Engineer: The site on our target, the Wadjet protein JetD C-terminal domain-containing protein from Bradyrhizobium sp. CCBAU 51753, mixes greasy side chains with charged ones across helices, strands and loops. How does an 81-residue minibinder cover the first kind without stranding the second away from water?

The target sequence is: MAESRCRRNVFLGDLDLAGIDIFLKLRELIPHLGVSALYSPMLIAVADAGTSHPHCALVEKLGQPDMYSSDRDVSRLAAACRLRAVDQEAVSNQDILQLADRVLE

The starting binder is: QFVTIRLTMTPEELADFMDEIDDARSEKGGDFFLFLLPRPDAASGKFRVRVILRPDPDDDEDREAAAMLREIAARVRRRNQ

Analyst: Every structure and outcome here is a computed prediction, with no measurement behind it. The starting binder has no reliably placed position on the target, and each variant is compared with the running best.

Engineer: Does Leu14Phe, in the binder's first helix, make it less effective at binding?

Analyst: No, it is predicted to be about equally effective. The larger aromatic side chain leaves the binder's placement just as uncertain, so there are no dependable contacts to compare. Leu14 stays.

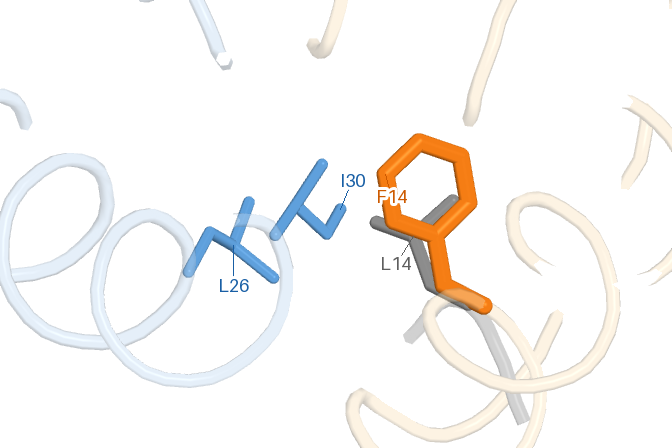
Leu14Phe near target Leu26 and Ile30, with the old side chain gray, the new one orange and target residues blue. In every panel, a dashed line is a polar contact in that particular model; some don't hold up in repeat predictions, and the text doesn't count them.

Engineer: Is the Arg39Lys variant, changed in the second strand, a poorer binder than the running best?

Analyst: No, it is a better binder in the prediction. A credible pose emerges, with Lys39 forming a salt bridge to target Asp14. Arginine is positive too, so lysine's smaller charged tip may simply fit better. Lys39 is carried forward.

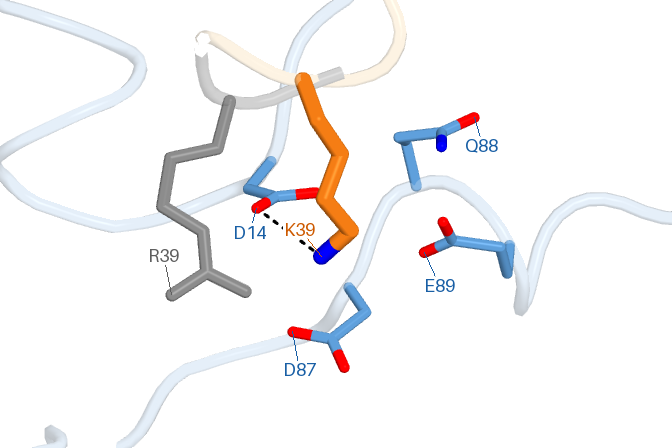
Arg39Lys with target Asp14, Asp87, Gln88 and Glu89.

Engineer: Does Met18Tyr, in the first helix, leave affinity intact?

Analyst: No, predicted affinity drops. Met18 grazes target Asn9 and Ile30, while with tyrosine the binder has no convincing placement. A rigid ring may fit poorly where a flexible chain can adapt. Met18 stays.

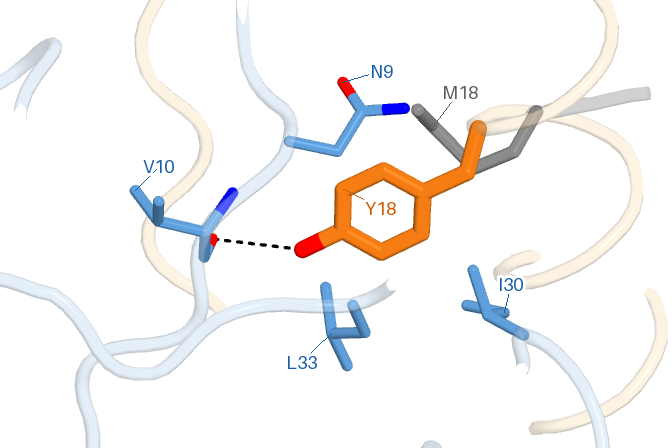
Met18Tyr with target Asn9, Val10, Ile30 and Leu33.

Engineer: Before I order Ala15Tyr together with Phe33Leu, do they hurt binding?

Analyst: Yes, modelled binding suffers. Ala15, in the first helix, lightly meets target Leu29, and Phe33, in a loop, brushes target Arg8 and Asn9. With both replaced, the pose becomes uncertain. Added bulk or the lost ring could be responsible, but neither is tested alone, and neither replacement is kept.

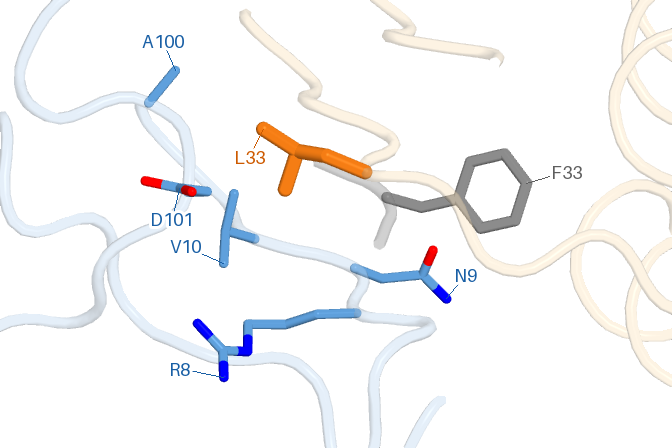
Phe33Leu with target Arg8, Asn9, Val10, Ala100 and Asp101.

Engineer: Does Met18Leu reduce how well the binder holds the target?

Analyst: Yes, the predicted hold is reduced. The light contact with target Asn9 and Ile30 again gives way to an unsettled pose. Leucine is hydrophobic and similar in size, so this result and the tyrosine one suggest that methionine's slender, unbranched shape matters. Met18 remains.

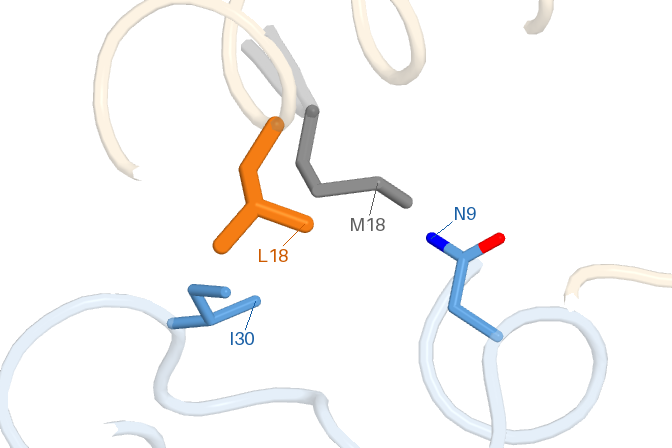
Met18Leu near target Asn9 and Ile30, with the variant laid onto the earlier design's pose.

Engineer: Does Met18Leu combined with Arg25Glu hurt binding?

Analyst: Yes, it is predicted to hurt. Arg25, on the same helix as Met18, skims target Arg8 and Asn9, and the variant has no dependable pose. A negative charge near an arginine sounds attractive, but it fails to rescue Met18Leu. Since that replacement is harmful alone, the effect of Glu25 is unclear. Both are dropped.

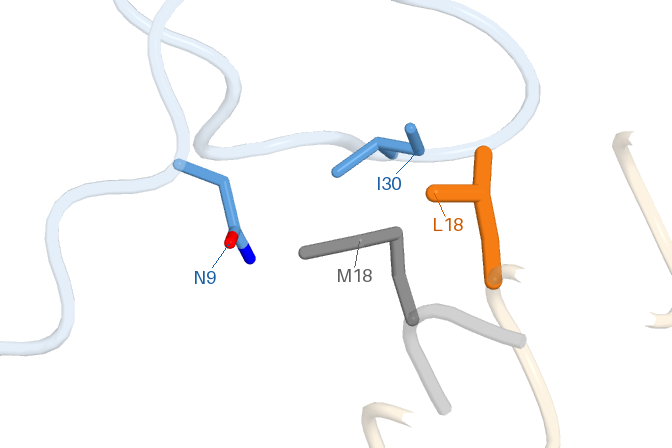
Met18Leu in the double variant, with target Asn9 and Ile30.

Engineer: Does Pro38Val, in the second strand, render the binder less effective?

Analyst: No, it is predicted to be far more effective. Pro38 rests against target Gln88. Val38 instead nestles against target Phe11, Ile22 and Leu26 and makes a backbone hydrogen bond with target Leu12. Proline lacks an amide hydrogen and disrupts strand pairing, whereas valine favors strands and suits greasy neighbors, which probably explains the gain.

The pose also shifts. Binder Phe33 settles against target Arg8 and Asp101, and binder Leu34 gains a backbone bond to that arginine. In exchange, Leu34 gives up packing with target Val10 and Ala100, and binder Phe32 eases away from target Arg8. Val38 joins the running best.

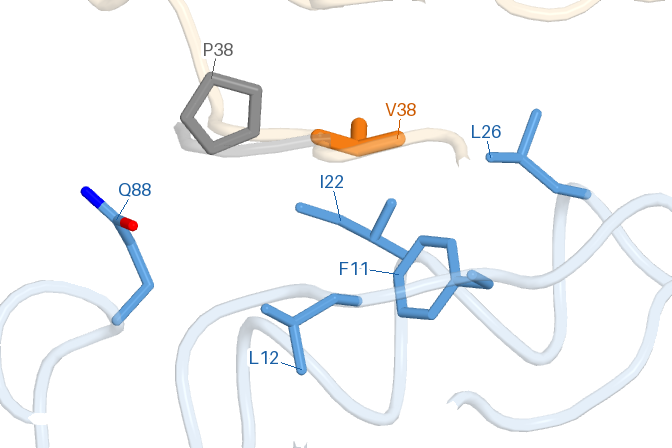
Pro38Val with target Phe11, Leu12, Ile22, Leu26 and Gln88.

Engineer: Is the Pro40Phe variant, further along that strand, a poorer binder?

Analyst: Yes, far poorer by prediction. Pro40 sits snugly against target Ile22, which phenylalanine only grazes. Binder Val38 also loses target Ile22 and Leu26, and binder Phe2 loses target Ile96. The large ring seems to pry the surfaces apart, so Pro40 stays.

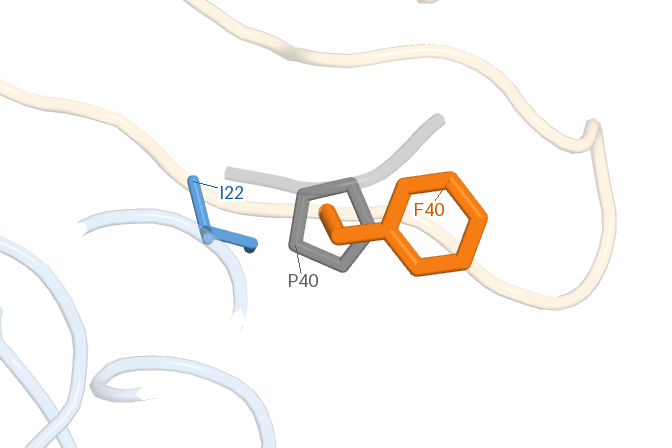
Pro40Phe with target Ile22.

Engineer: Does Phe32Pro, in the loop before that strand, leave affinity intact?

Analyst: No, computed affinity falls. Phe32 has only a glancing contact with target Arg8, and proline has no lasting contact. The greater loss is next door: binder Phe33 leaves target Arg8, and binder Leu34 loses its backbone bonds to target Arg8 and Val10. Proline probably bends the approach to the strand out of shape. Phe32 is retained.

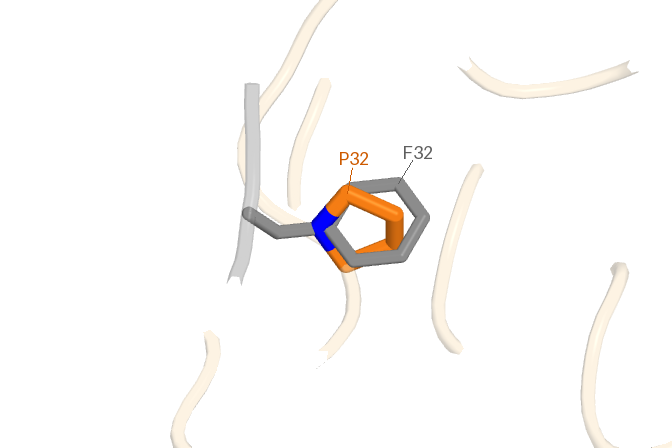
Phe32Pro, with the old binder laid onto the new pose and no target residue close enough to draw.

Engineer: Before Arg54Gln goes on the order sheet, does it hurt binding?

Analyst: No, it is essentially neutral in the prediction. Arg54, in a loop, hydrogen-bonds to the backbone of target Leu97 and forms a salt bridge with target Asp101. Glutamine merely brushes that leucine, and binder Phe2 loses target Ala100. Those losses cost surprisingly little, perhaps because water competes for such polar partners. Arg54 stays.

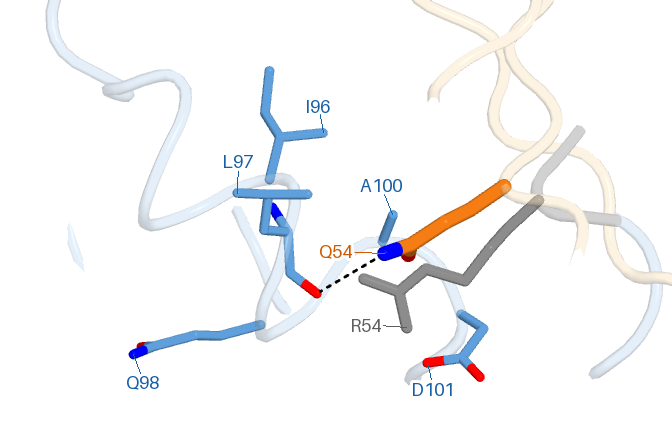
Arg54Gln with target Ile96, Leu97, Gln98, Ala100 and Asp101.

Engineer: Does Leu36Ala, in the second strand, loosen the binder's hold?

Analyst: Yes, the modelled hold is far weaker. Leu36 makes backbone bonds with target Val10 and Leu12, and alanine keeps only the Leu12 link. Binder Leu34 and Arg54 also lose their bonds to the backbone of target Arg8 and Leu97, respectively. Alanine has the same backbone groups, so leucine's side chain presumably helps hold the strand in position. Leu36 is kept.

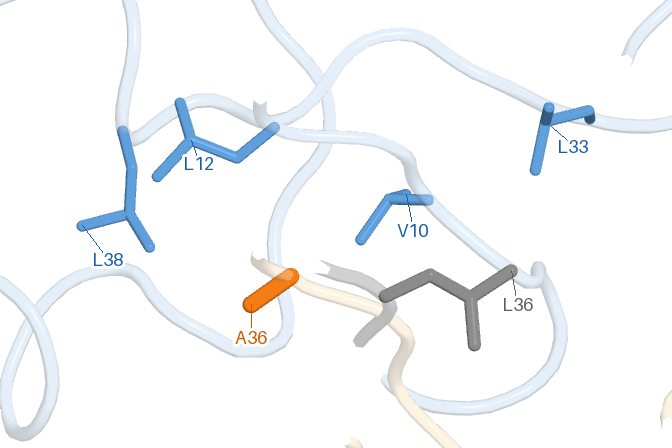
Leu36Ala with target Val10, Leu12, Leu33 and Leu38.

Engineer: Does Val38Lys hurt binding?

Analyst: Yes, it is predicted to hurt badly. Lysine reaches target Gln88 and forms a salt bridge with target Glu89, but abandons valine's hydrophobic partners and the backbone bond to target Leu12. Binder Asp22 gains a hydrogen bond to target Asn9, while Phe33, Leu34 and Phe35 all lose contacts. The new polar links apparently cannot repay the lost packing and strand pairing. Val38 stays.

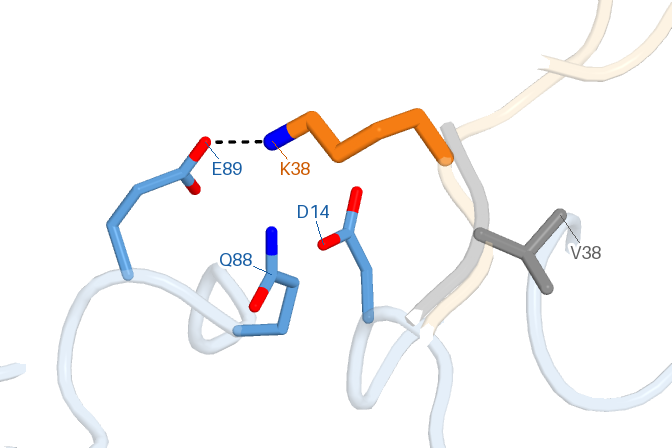
Val38Lys with target Asp14, Gln88 and Glu89, the old binder laid onto the new pose.

Engineer: Does Lys39Tyr make the binder less effective?

Analyst: Yes, far less effective in the prediction. Tyrosine still lies against target Gln88, but the salt bridge to target Asp14 disappears, and binder Val38 loses target Ile22. Taken with the arginine result, this suggests a need for both positive charge and lysine's shape. Lys39 remains.

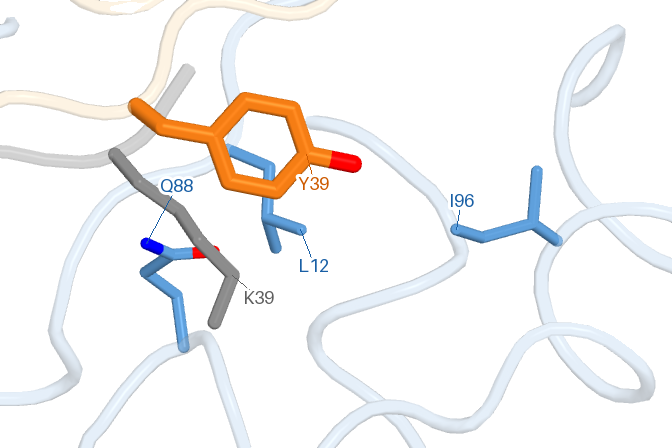
Lys39Tyr with target Leu12, Gln88 and Ile96, the old binder laid onto the new pose.

Engineer: Is the Leu37Met variant, also in the second strand, a poorer binder than the running best?

Analyst: No, it is predicted to be a better one. Leu37 lies against target Gln88, and methionine keeps that contact while also reaching target Leu12. Its longer, flexible chain plausibly covers more hydrophobic surface, although binder Val38 slips from target Leu26. Met37 is carried forward.

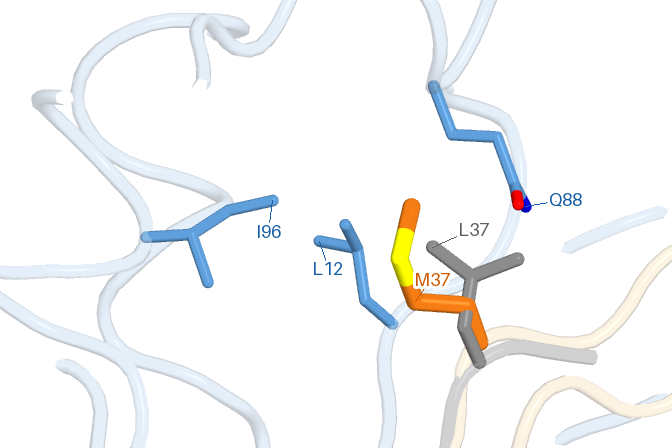
Leu37Met with target Leu12, Gln88 and Ile96.

Engineer: Do Phe35Leu and Phe47Tyr together leave affinity intact?

Analyst: Predicted affinity actually increases. In the second strand, Leu35 keeps phenylalanine's contacts with target Val10, Leu38 and Ala100 but gives up target Leu12. In the third strand, Tyr47 covers target Ile22 and Leu26 as before. Binder Met37 now reaches target Ile96, possibly because a smaller neighbor makes room. Neither replacement can be credited alone, and both are kept.

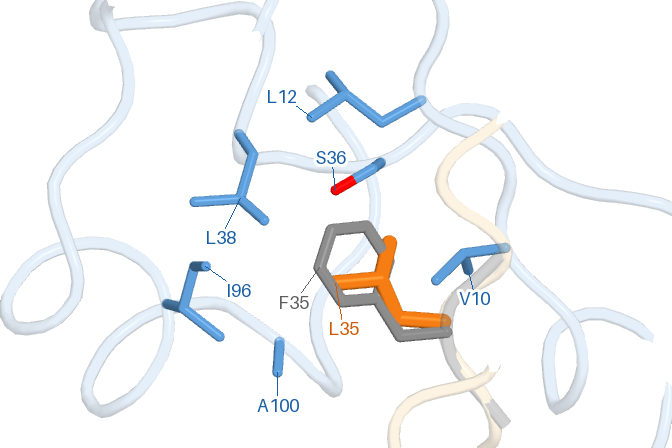
Phe35Leu with target Val10, Leu12, Ser36, Leu38, Ile96 and Ala100.

Engineer: Before I order Phe2Tyr, near the binder's amino terminus, does it hurt binding?

Analyst: No, it is expected to be essentially neutral. Either ring lies against target Ile96 and Leu97. The hydroxyl allows a hydrogen bond to target Asn93, but that may only replace bonds to water. Phe2 stays.

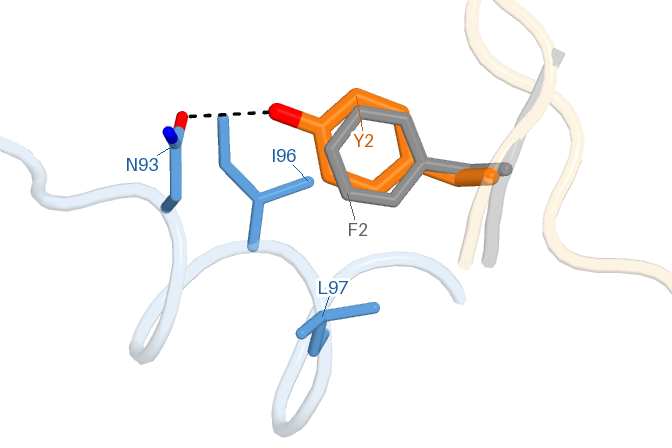
Phe2Tyr with target Asn93, Ile96 and Leu97.

Engineer: Does Ala42Pro reduce the binder's hold?

Analyst: No, the predicted hold is about the same. Neither residue makes persistent contact with the target from this loop, which seems to tolerate proline. Ala42 stays.

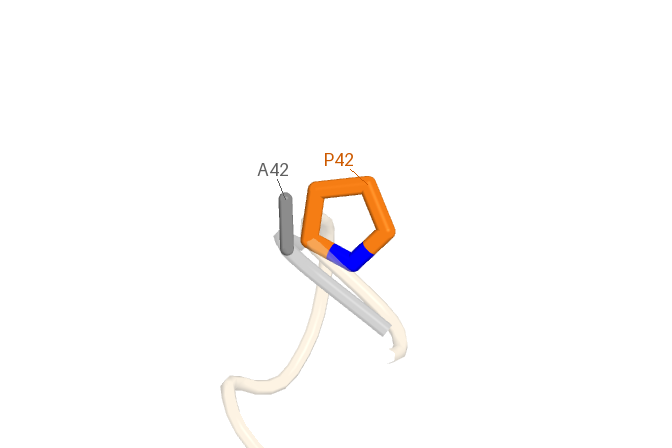
Ala42Pro, with no target residue close enough to draw.

Engineer: Which design is best overall?

Analyst: The one carrying Phe35Leu, Leu37Met, Pro38Val, Arg39Lys and Phe47Tyr. It is predicted to bind far better than the start, with a well-defined interface.

Its sequence is: QFVTIRLTMTPEELADFMDEIDDARSEKGGDFFLLLMVKPDAASGKYRVRVILRPDPDDDEDREAAAMLREIAARVRRRNQ

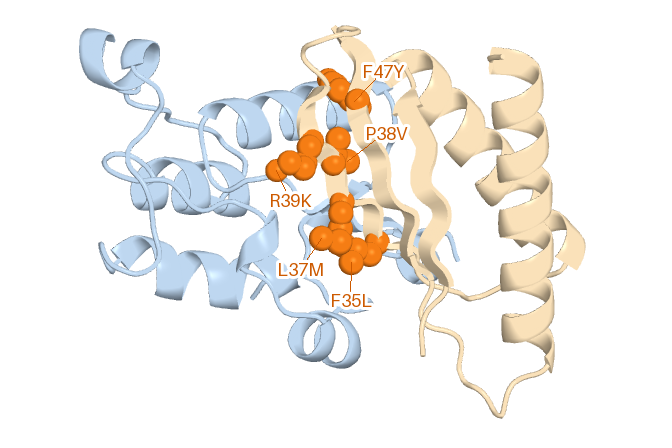
The final complex, with the target pale blue, the binder pale orange and side chains that differ from the start as orange spheres.

Engineer: So what does this target want from a binder?

Analyst: The predictions favor a strand that pairs with the target's backbone, using binder Leu34, Leu36 and Val38 opposite target Arg8, Val10 and Leu12. They favor compact, hydrophobic valine at binder position 38, leucine over alanine at 36, flexible methionine at 37, and lysine at 39 facing target Asp14 and Glu89.

Around that strand, binder Leu35 covers target Val10, Leu38 and Ala100, Pro40 and Tyr47 meet target Ile22, and an aromatic ring at position 2 covers target Ile96 and Leu97. Binder Met18, against target Asn9 and Ile30, appears to need its slender shape, though it is only varied in the earlier pose.

The predictions argue against proline at binder positions 32 or 38, lysine at 38, and bulky rings at 18, 39 or 40. Polar contacts from positions 2 and 54 seem to matter little, and a new salt bridge looks like a poor trade whenever it costs strand pairing and hydrophobic fit.